Mutations in a nanobody designed against a YtzH-like protein

The target was a YtzH-like protein from Bacillaceae.

Target sequence: MPLSTNDKLSLIKDLLRSHQSEHFLTRNEREQLTQLLSNLADETTLDSRISDTISQISSANYTDTLDAQAVNMWIEQL

Starting nanobody, numbered sequentially: EVQLVESGGGVVQPGGSLRLSCVASRITFGMKFMAWYRQTPGNQRDWLATINSEGGTLYADSVKGRFTVSRDNAKNTVYLQMNSLRPEDTALYYCRDYRKGYWGQGTLVTVSS

Predicted complex (target, then binder):
Amino acid sequence: MPLSTNDKLSLIKDLLRSHQSEHFLTRNEREQLTQLLSNLADETTLDSRISDTISQISSANYTDTLDAQAVNMWIEQL
Amino acid sequence: EVQLVESGGGVVQPGGSLRLSCVASRITFGMKFMAWYRQTPGNQRDWLATINSEGGTLYADSVKGRFTVSRDNAKNTVYLQMNSLRPEDTALYYCRDYRKGYWGQGTLVTVSS
């Protein structure tokens, strides 16, 4: 039984807050973020604004280019 | 003070099974998400699995299909059932309460013939 959509979004927000505090994600945090984002990418019920935000986070995570301003913006949008 | 106690670790042969327990001995706000991690001699803590308060789960690819996380909320306990164990699963295993950031003391699993 998978995590709910709200659970996944909550955990992504927590990981972004960890990045906000530490200015990086550990390997484990990146793995967890990748799995959460992959699971959300298959969701067909996401609001388009949330879906756009998830896409932006996914792109930055894949390229390891998370930065403080983007992270702040994403936390507010989720 | 750390309020999480892992147990159930031990020595097991390759292909064997082991069940770990993580007991919260005090009421903690934030038991909504619990997770299992392990730490190998390379000094990295690897995330393995997460479980929510209703039994929803997420697994790392490396353990998917071999490890199962479950919980008994009445006992404030989270379990990790490990099957088809391999030597690379040898590690110190930790549980974590996401909201509080607490770690347990760890329980050692050794997989060797």
């Amino acid at each position: 039984m998978p995590l709910s959509t709200n659970d996944k979004l909550s955990l992504i927000k927590d990981l972004l807050r960890s990045h906000q505090s530490e200015h990086f994600l550990t390997r484990n945090e990146r793995e967890q973020l990748t799995q959460l984002l992959s699971n959300l990418a298959d969701e067909t019920t996401l609001d388009s604004r949330i879906s756009d935000t998830i896409s932006q986070i996914s792109s930055a995570n894949y390229t390891d280019t998370l930065d403080a301003q983007a992270v702040n913006m994403w936390i507010e949008q989720l | 003070e750390v309020q999480l106690v892992e147990s159930g670790g031990g020595v097991v042969q390759p292909g064997g099974s082991l069940r770990l327990s993580c007991v919260a001995s005090r009421i903690t706000f934030g038991m909504k998400f619990m997770a299992w991690y392990r730490q190998t001699p390379g000094n990295q803590r690897d995330w393995l699995a997460t479980i929510n308060s209703e039994g929803g789960t997420l697994y790392a690819d490396s353990v998917k299909g071999r490890f199962t996380v479950s919980r008994d909320n009445a006992k404030n306990t989270v379990y990790l059932q490990m099957n088809s164990l391999r030597p690379e699963d040898t590690a110190l295993y930790y549980c974590r309460d996401y909201r509080k950031g607490y770690w347990g003391q760890g329980t050692l699993v050794t997989v060797s013939s």

All structures and all effects of mutations were inferred from computational predictions rather than measured.

The first mutant carried K32R in CDR1. The starting design had no reliable placement on the target, so Lys32 had no assignable contacts. Predicted affinity decreased. The mutant also lacked a reliable placement, leaving the cost of this charge-preserving change unexplained.

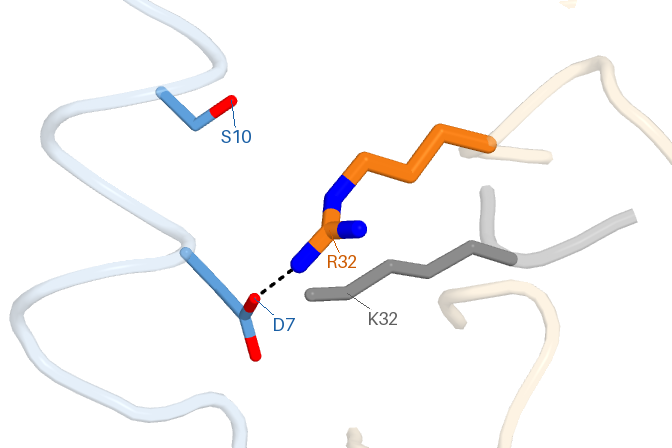
K32R near target Asp7 and Ser10, with the old side chain in gray, the new one in orange and target residues in blue. Only one of the repeated predictions is pictured each time, with dashes for its possible hydrogen bonds; only those that persist from model to model count as bonds in the text.

G56L and T57W were introduced together into CDR2 of the starting design, where neither Gly56 nor Thr57 had a known partner. The pair was predicted to diminish binding. The two bulky side chains produced no dependable binding mode, and their effects could not be separated.

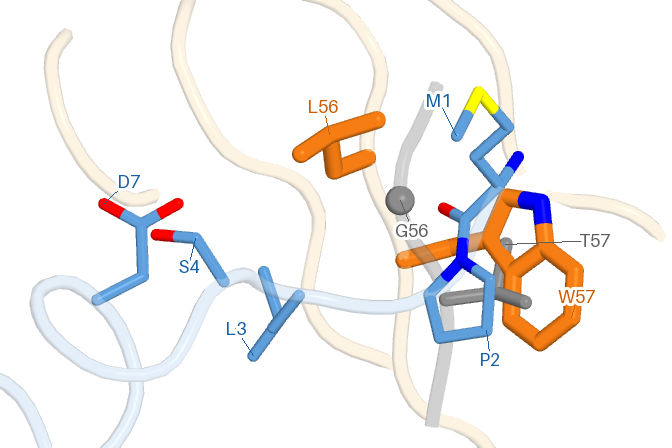
G56L and T57W with target Met1, Pro2, Leu3, Ser4 and Asp7.

T57D gave the same threonine a small acidic replacement. Predicted affinity rose sharply, and this mutant became the best design so far. The nanobody now adopted a defined position, with the backbone of Asp57 hydrogen-bonded to that of target Met1. Because this bond did not involve the side chain, aspartate may have helped indirectly, by favoring a suitable local backbone shape.

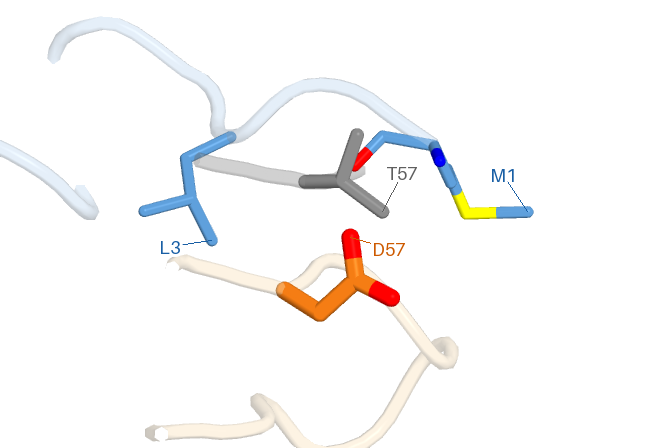
T57D with target Met1 and Leu3.

On that background, L58S shortened a CDR2 leucine that rested against target Leu3, Gln35 and Leu36. Predicted affinity was much lower, and the complex was no longer well defined. A small polar serine probably could not cover the hydrophobic patch formed by the two target leucines.

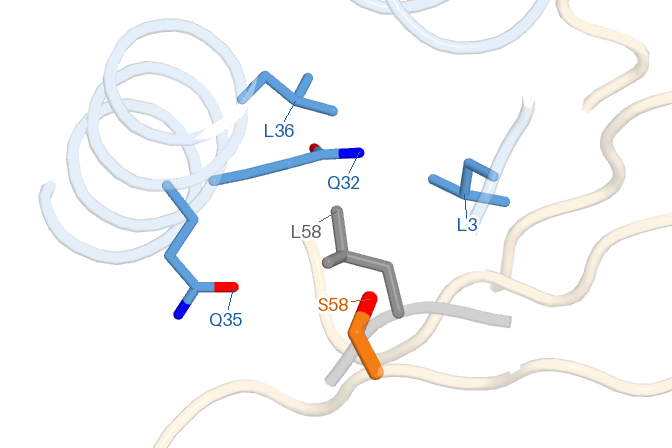
L58S with target Leu3, Gln32, Gln35 and Leu36.

The next mutant combined L58N, at the same leucine, with F33H in CDR1, where Phe33 lay against target Asp7, Ser10 and Leu11. Predicted affinity fell steeply. No reliable binding mode remained, plausibly because both hydrophobic contacts had become polar, although neither mutation could be blamed individually.

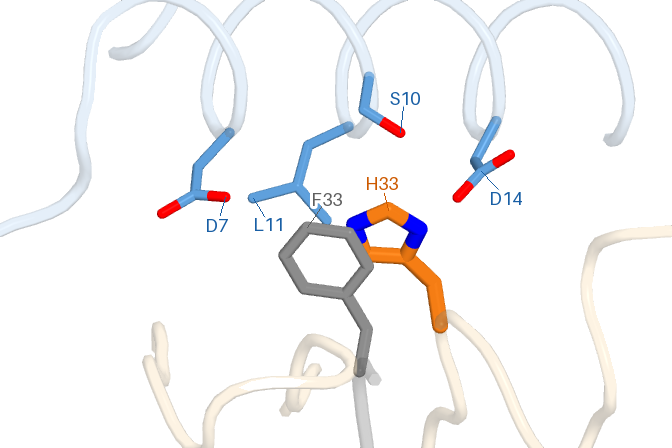
F33H with target Asp7, Ser10, Leu11 and Asp14.

F33Y added only a hydroxyl to the ring that met target Asp7, Ser10 and Leu11. It was predicted to diminish binding greatly. The nanobody's position became uncertain, suggesting that this site had little room for an extra polar group.

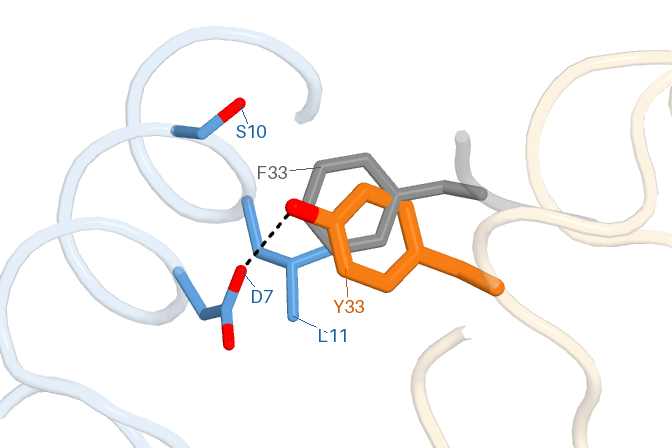
F33Y with target Asp7, Ser10 and Leu11.

E54R reversed the charge of a CDR2 glutamate that sat near the similarly charged target Asp7. Predicted affinity decreased substantially, and the model no longer settled on a placement. The contacts did not explain this, since charge alone would have favored arginine.

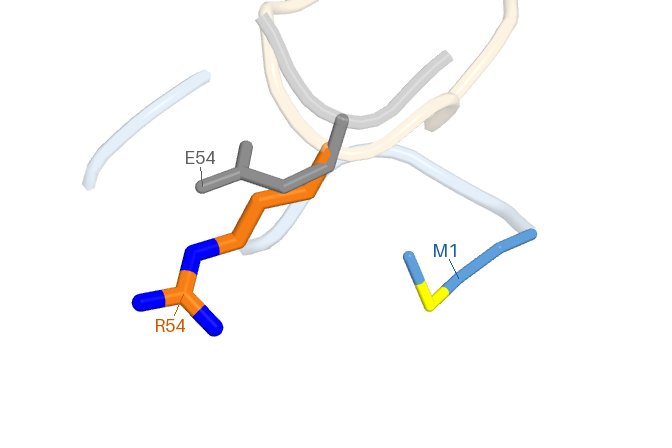
E54R with target Met1.

F33P was paired with G55K, replacing both the ring beside target Asp7, Ser10 and Leu11 and a CDR2 glycine that grazed target Met1. Predicted affinity was lower. Pro33 met target Leu3 and Asp7 but not Leu11, and Lys55 found no consistent partner. Binder Asn52 traded its hydrogen bond with target Asp7 for bonds to the backbone of Met1 and Pro2, while binder Gln44 reached target Thr26. The interface appeared to have shifted into a less favorable arrangement.

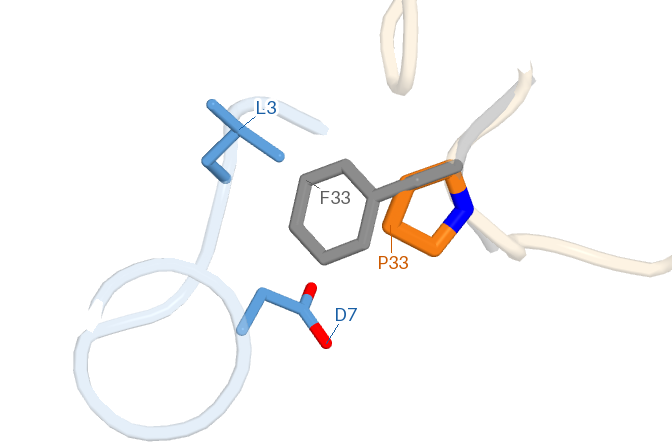
F33P with target Leu3 and Asp7, with the previous binder overlaid on the new pose.

F29I and Y98D were then made together. Phe29 in CDR1 had no persistent target contact, whereas Tyr98 in CDR3 lay against target Leu11 and Asp14. The pair was predicted to boost binding, and both mutations joined T57D in the best design so far. Ile29 stayed clear of the target, Asp98 only brushed target Gln32, and binder Phe33 lost contact with target Asp7. These contacts did not account for the gain, which could not be assigned to either mutation.

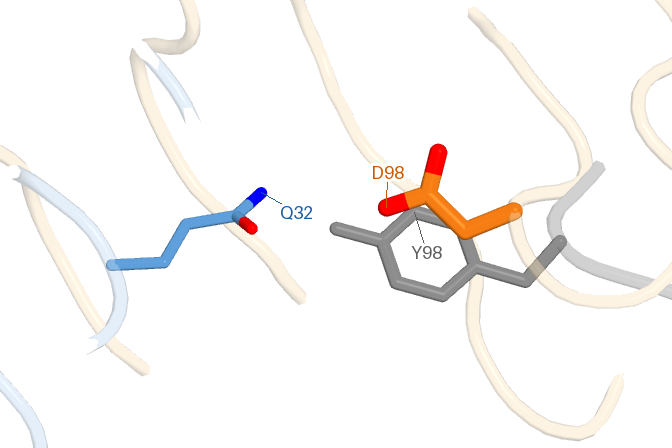
Y98D with target Gln32, with the previous binder overlaid on the new pose.

In this new background, F33L replaced the aromatic ring, now resting on target Leu11, with a branched aliphatic chain. Predicted affinity fell markedly. Leu33 still touched Leu11, so hydrophobic contact alone seemed insufficient, and the size and flat shape of phenylalanine probably mattered.

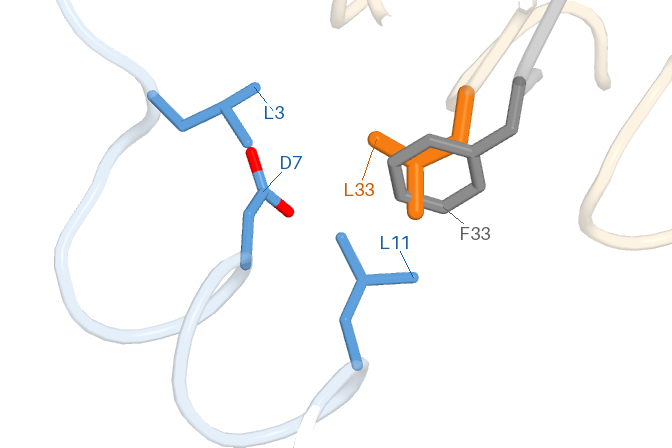
F33L with target Leu3, Asp7 and Leu11.

R99N replaced the CDR3 arginine that formed a salt bridge with target Asp14. Predicted affinity decreased. Asn99 made no lasting contact with the target, most likely because it lacked both the reach and the positive charge of arginine.

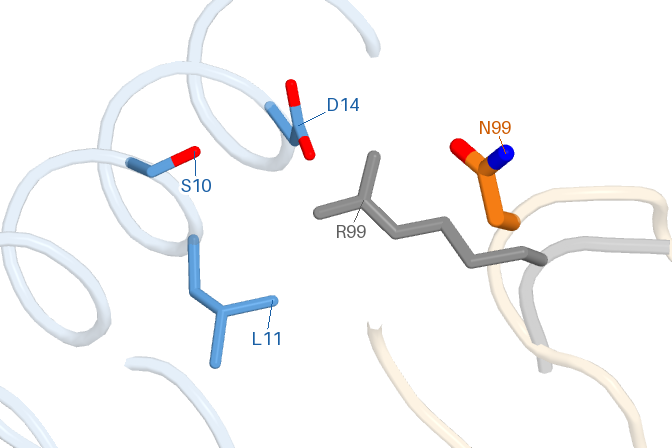
R99N with target Ser10, Leu11 and Asp14.

N52H altered a CDR2 asparagine that leaned on target Leu3 and hydrogen-bonded to target Asp7. The mutant had a far lower predicted affinity and no dependable placement. The larger, more rigid imidazole may have been unable to satisfy both partners as the compact amide had.

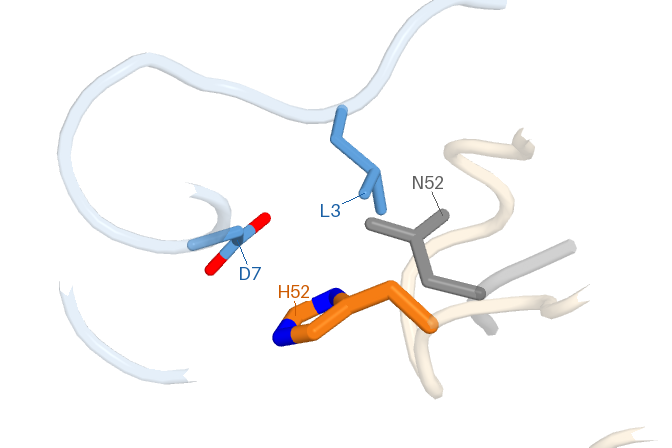
N52H with target Leu3 and Asp7.

L58F and Y59S changed neighboring residues in CDR2. Leu58 covered target Leu3, Gln35 and Leu36, while Tyr59 made only glancing contact with Gln35. Predicted affinity fell sharply. Phe58 kept the leucine's partners and added target Asn39, and Ser59 still grazed Gln35. Elsewhere, binder Phe33 gained contact with target Ser10, and binder Arg99 approached the positively charged target Arg17. Binder Trp47 no longer rested against target Asn28, and binder Asp61 drew away from target Glu31, losing a backbone hydrogen bond. Either mutation could have unseated these framework contacts.

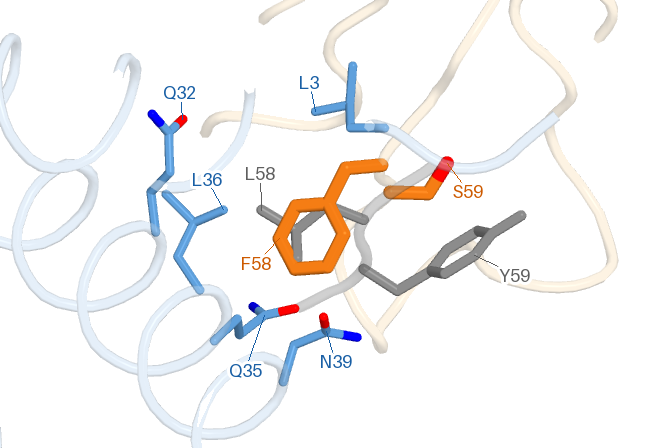
L58F and Y59S with target Leu3, Gln32, Gln35, Leu36 and Asn39.

G55L and L58H replaced the glycine at the edge of target Met1 and the leucine on target Leu3, Gln35 and Leu36. Together they were predicted to diminish binding severely, and the binding mode became uncertain. Histidine may have suited the hydrophobic patch poorly, or leucine may have strained a turn that needed glycine's flexibility.

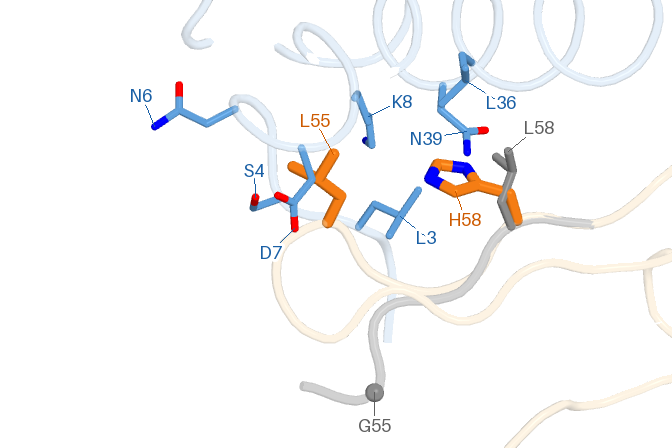
G55L and L58H with target residues including Leu3, Asp7, Leu36 and Asn39, with the mutant overlaid on the earlier design's pose.

Y59V changed only the tyrosine that lightly touched target Gln35. Predicted affinity was much lower. Val59 formed a backbone hydrogen bond with Gln35, and binder Phe33, Gln44 and Asp46 gained contacts with target Asp7, Thr26 and Asn28, respectively. However, binder Trp47 stopped packing against target Glu31 and Gln35, and binder Asp61 lost its backbone hydrogen bond to Glu31. As with the mutant containing Y59S, this suggested that Tyr59 helped position the nearby framework.

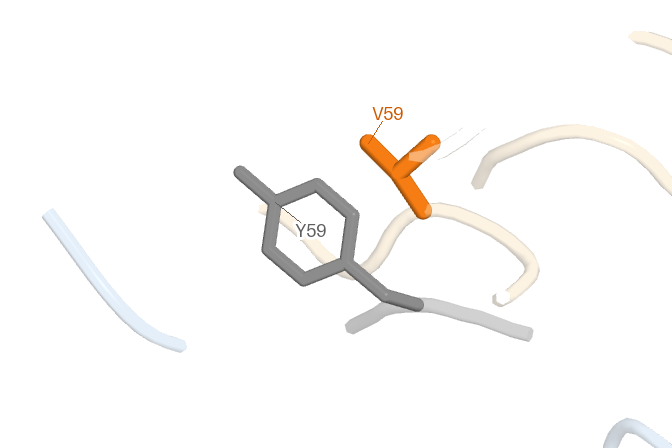
Y59V, with no target residue close enough to be drawn.

G56F placed a large ring at a CDR2 glycine that skimmed target Met1, Pro2 and Leu3. Predicted affinity decreased greatly. The complex lost its defined arrangement, perhaps because a bulky side chain crowded the target's N-terminus or distorted the turn, which would also fit the earlier mutant containing G56L.

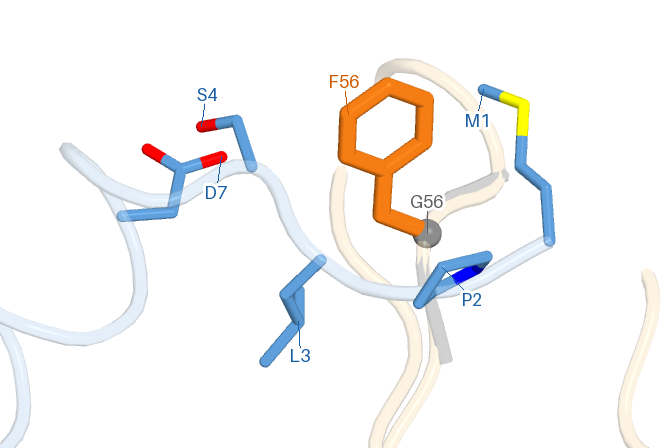
G56F with target Met1, Pro2, Leu3, Ser4 and Asp7, with the mutant overlaid on the earlier design's pose.

The best design overall carried F29I, T57D and Y98D. Its predicted affinity was far higher than that of the starting design, although the modelled interface was only moderately confident.

Final sequence: EVQLVESGGGVVQPGGSLRLSCVASRITIGMKFMAWYRQTPGNQRDWLATINSEGGDLYADSVKGRFTVSRDNAKNTVYLQMNSLRPEDTALYYCRDDRKGYWGQGTLVTVSS

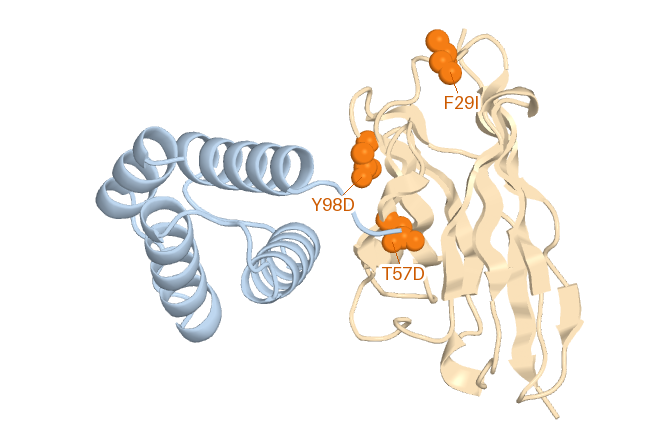
The final complex, with the target in pale blue, the binder in pale orange and the side chains at mutated positions 29, 57 and 98 as orange spheres.

For this target, the predictions favored closely fitted hydrophobic side chains, with binder Leu58 on target Leu3 and Leu36 and binder Phe33 on target Leu11. Around these, they favored a compact amide at binder position 52 for target Asp7, a long positive side chain at 99 for target Asp14, and aspartate at 57, where the backbone paired with target Met1. Ile29 and Asp98 were supported only as a pair.

The framework supplied the rest of the modelled interface, although its residues were not varied. Binder Trp47 lay along target Asn28, Glu31, Gln32 and Gln35, and binder Ala60 touched Glu31. Binder Asp46 formed a salt bridge with target Arg27, while binder Arg45, Asp61 and Lys64 added hydrogen bonds to the same helix.

The predictions argued against replacing binder Phe33, even conservatively, placing a small polar residue at 58, or introducing arginine at 32 or 54. They also favored keeping Tyr59 and the CDR2 glycines despite their slight contact with the target, with firmer evidence for Gly56 than for Gly55, which was never changed alone.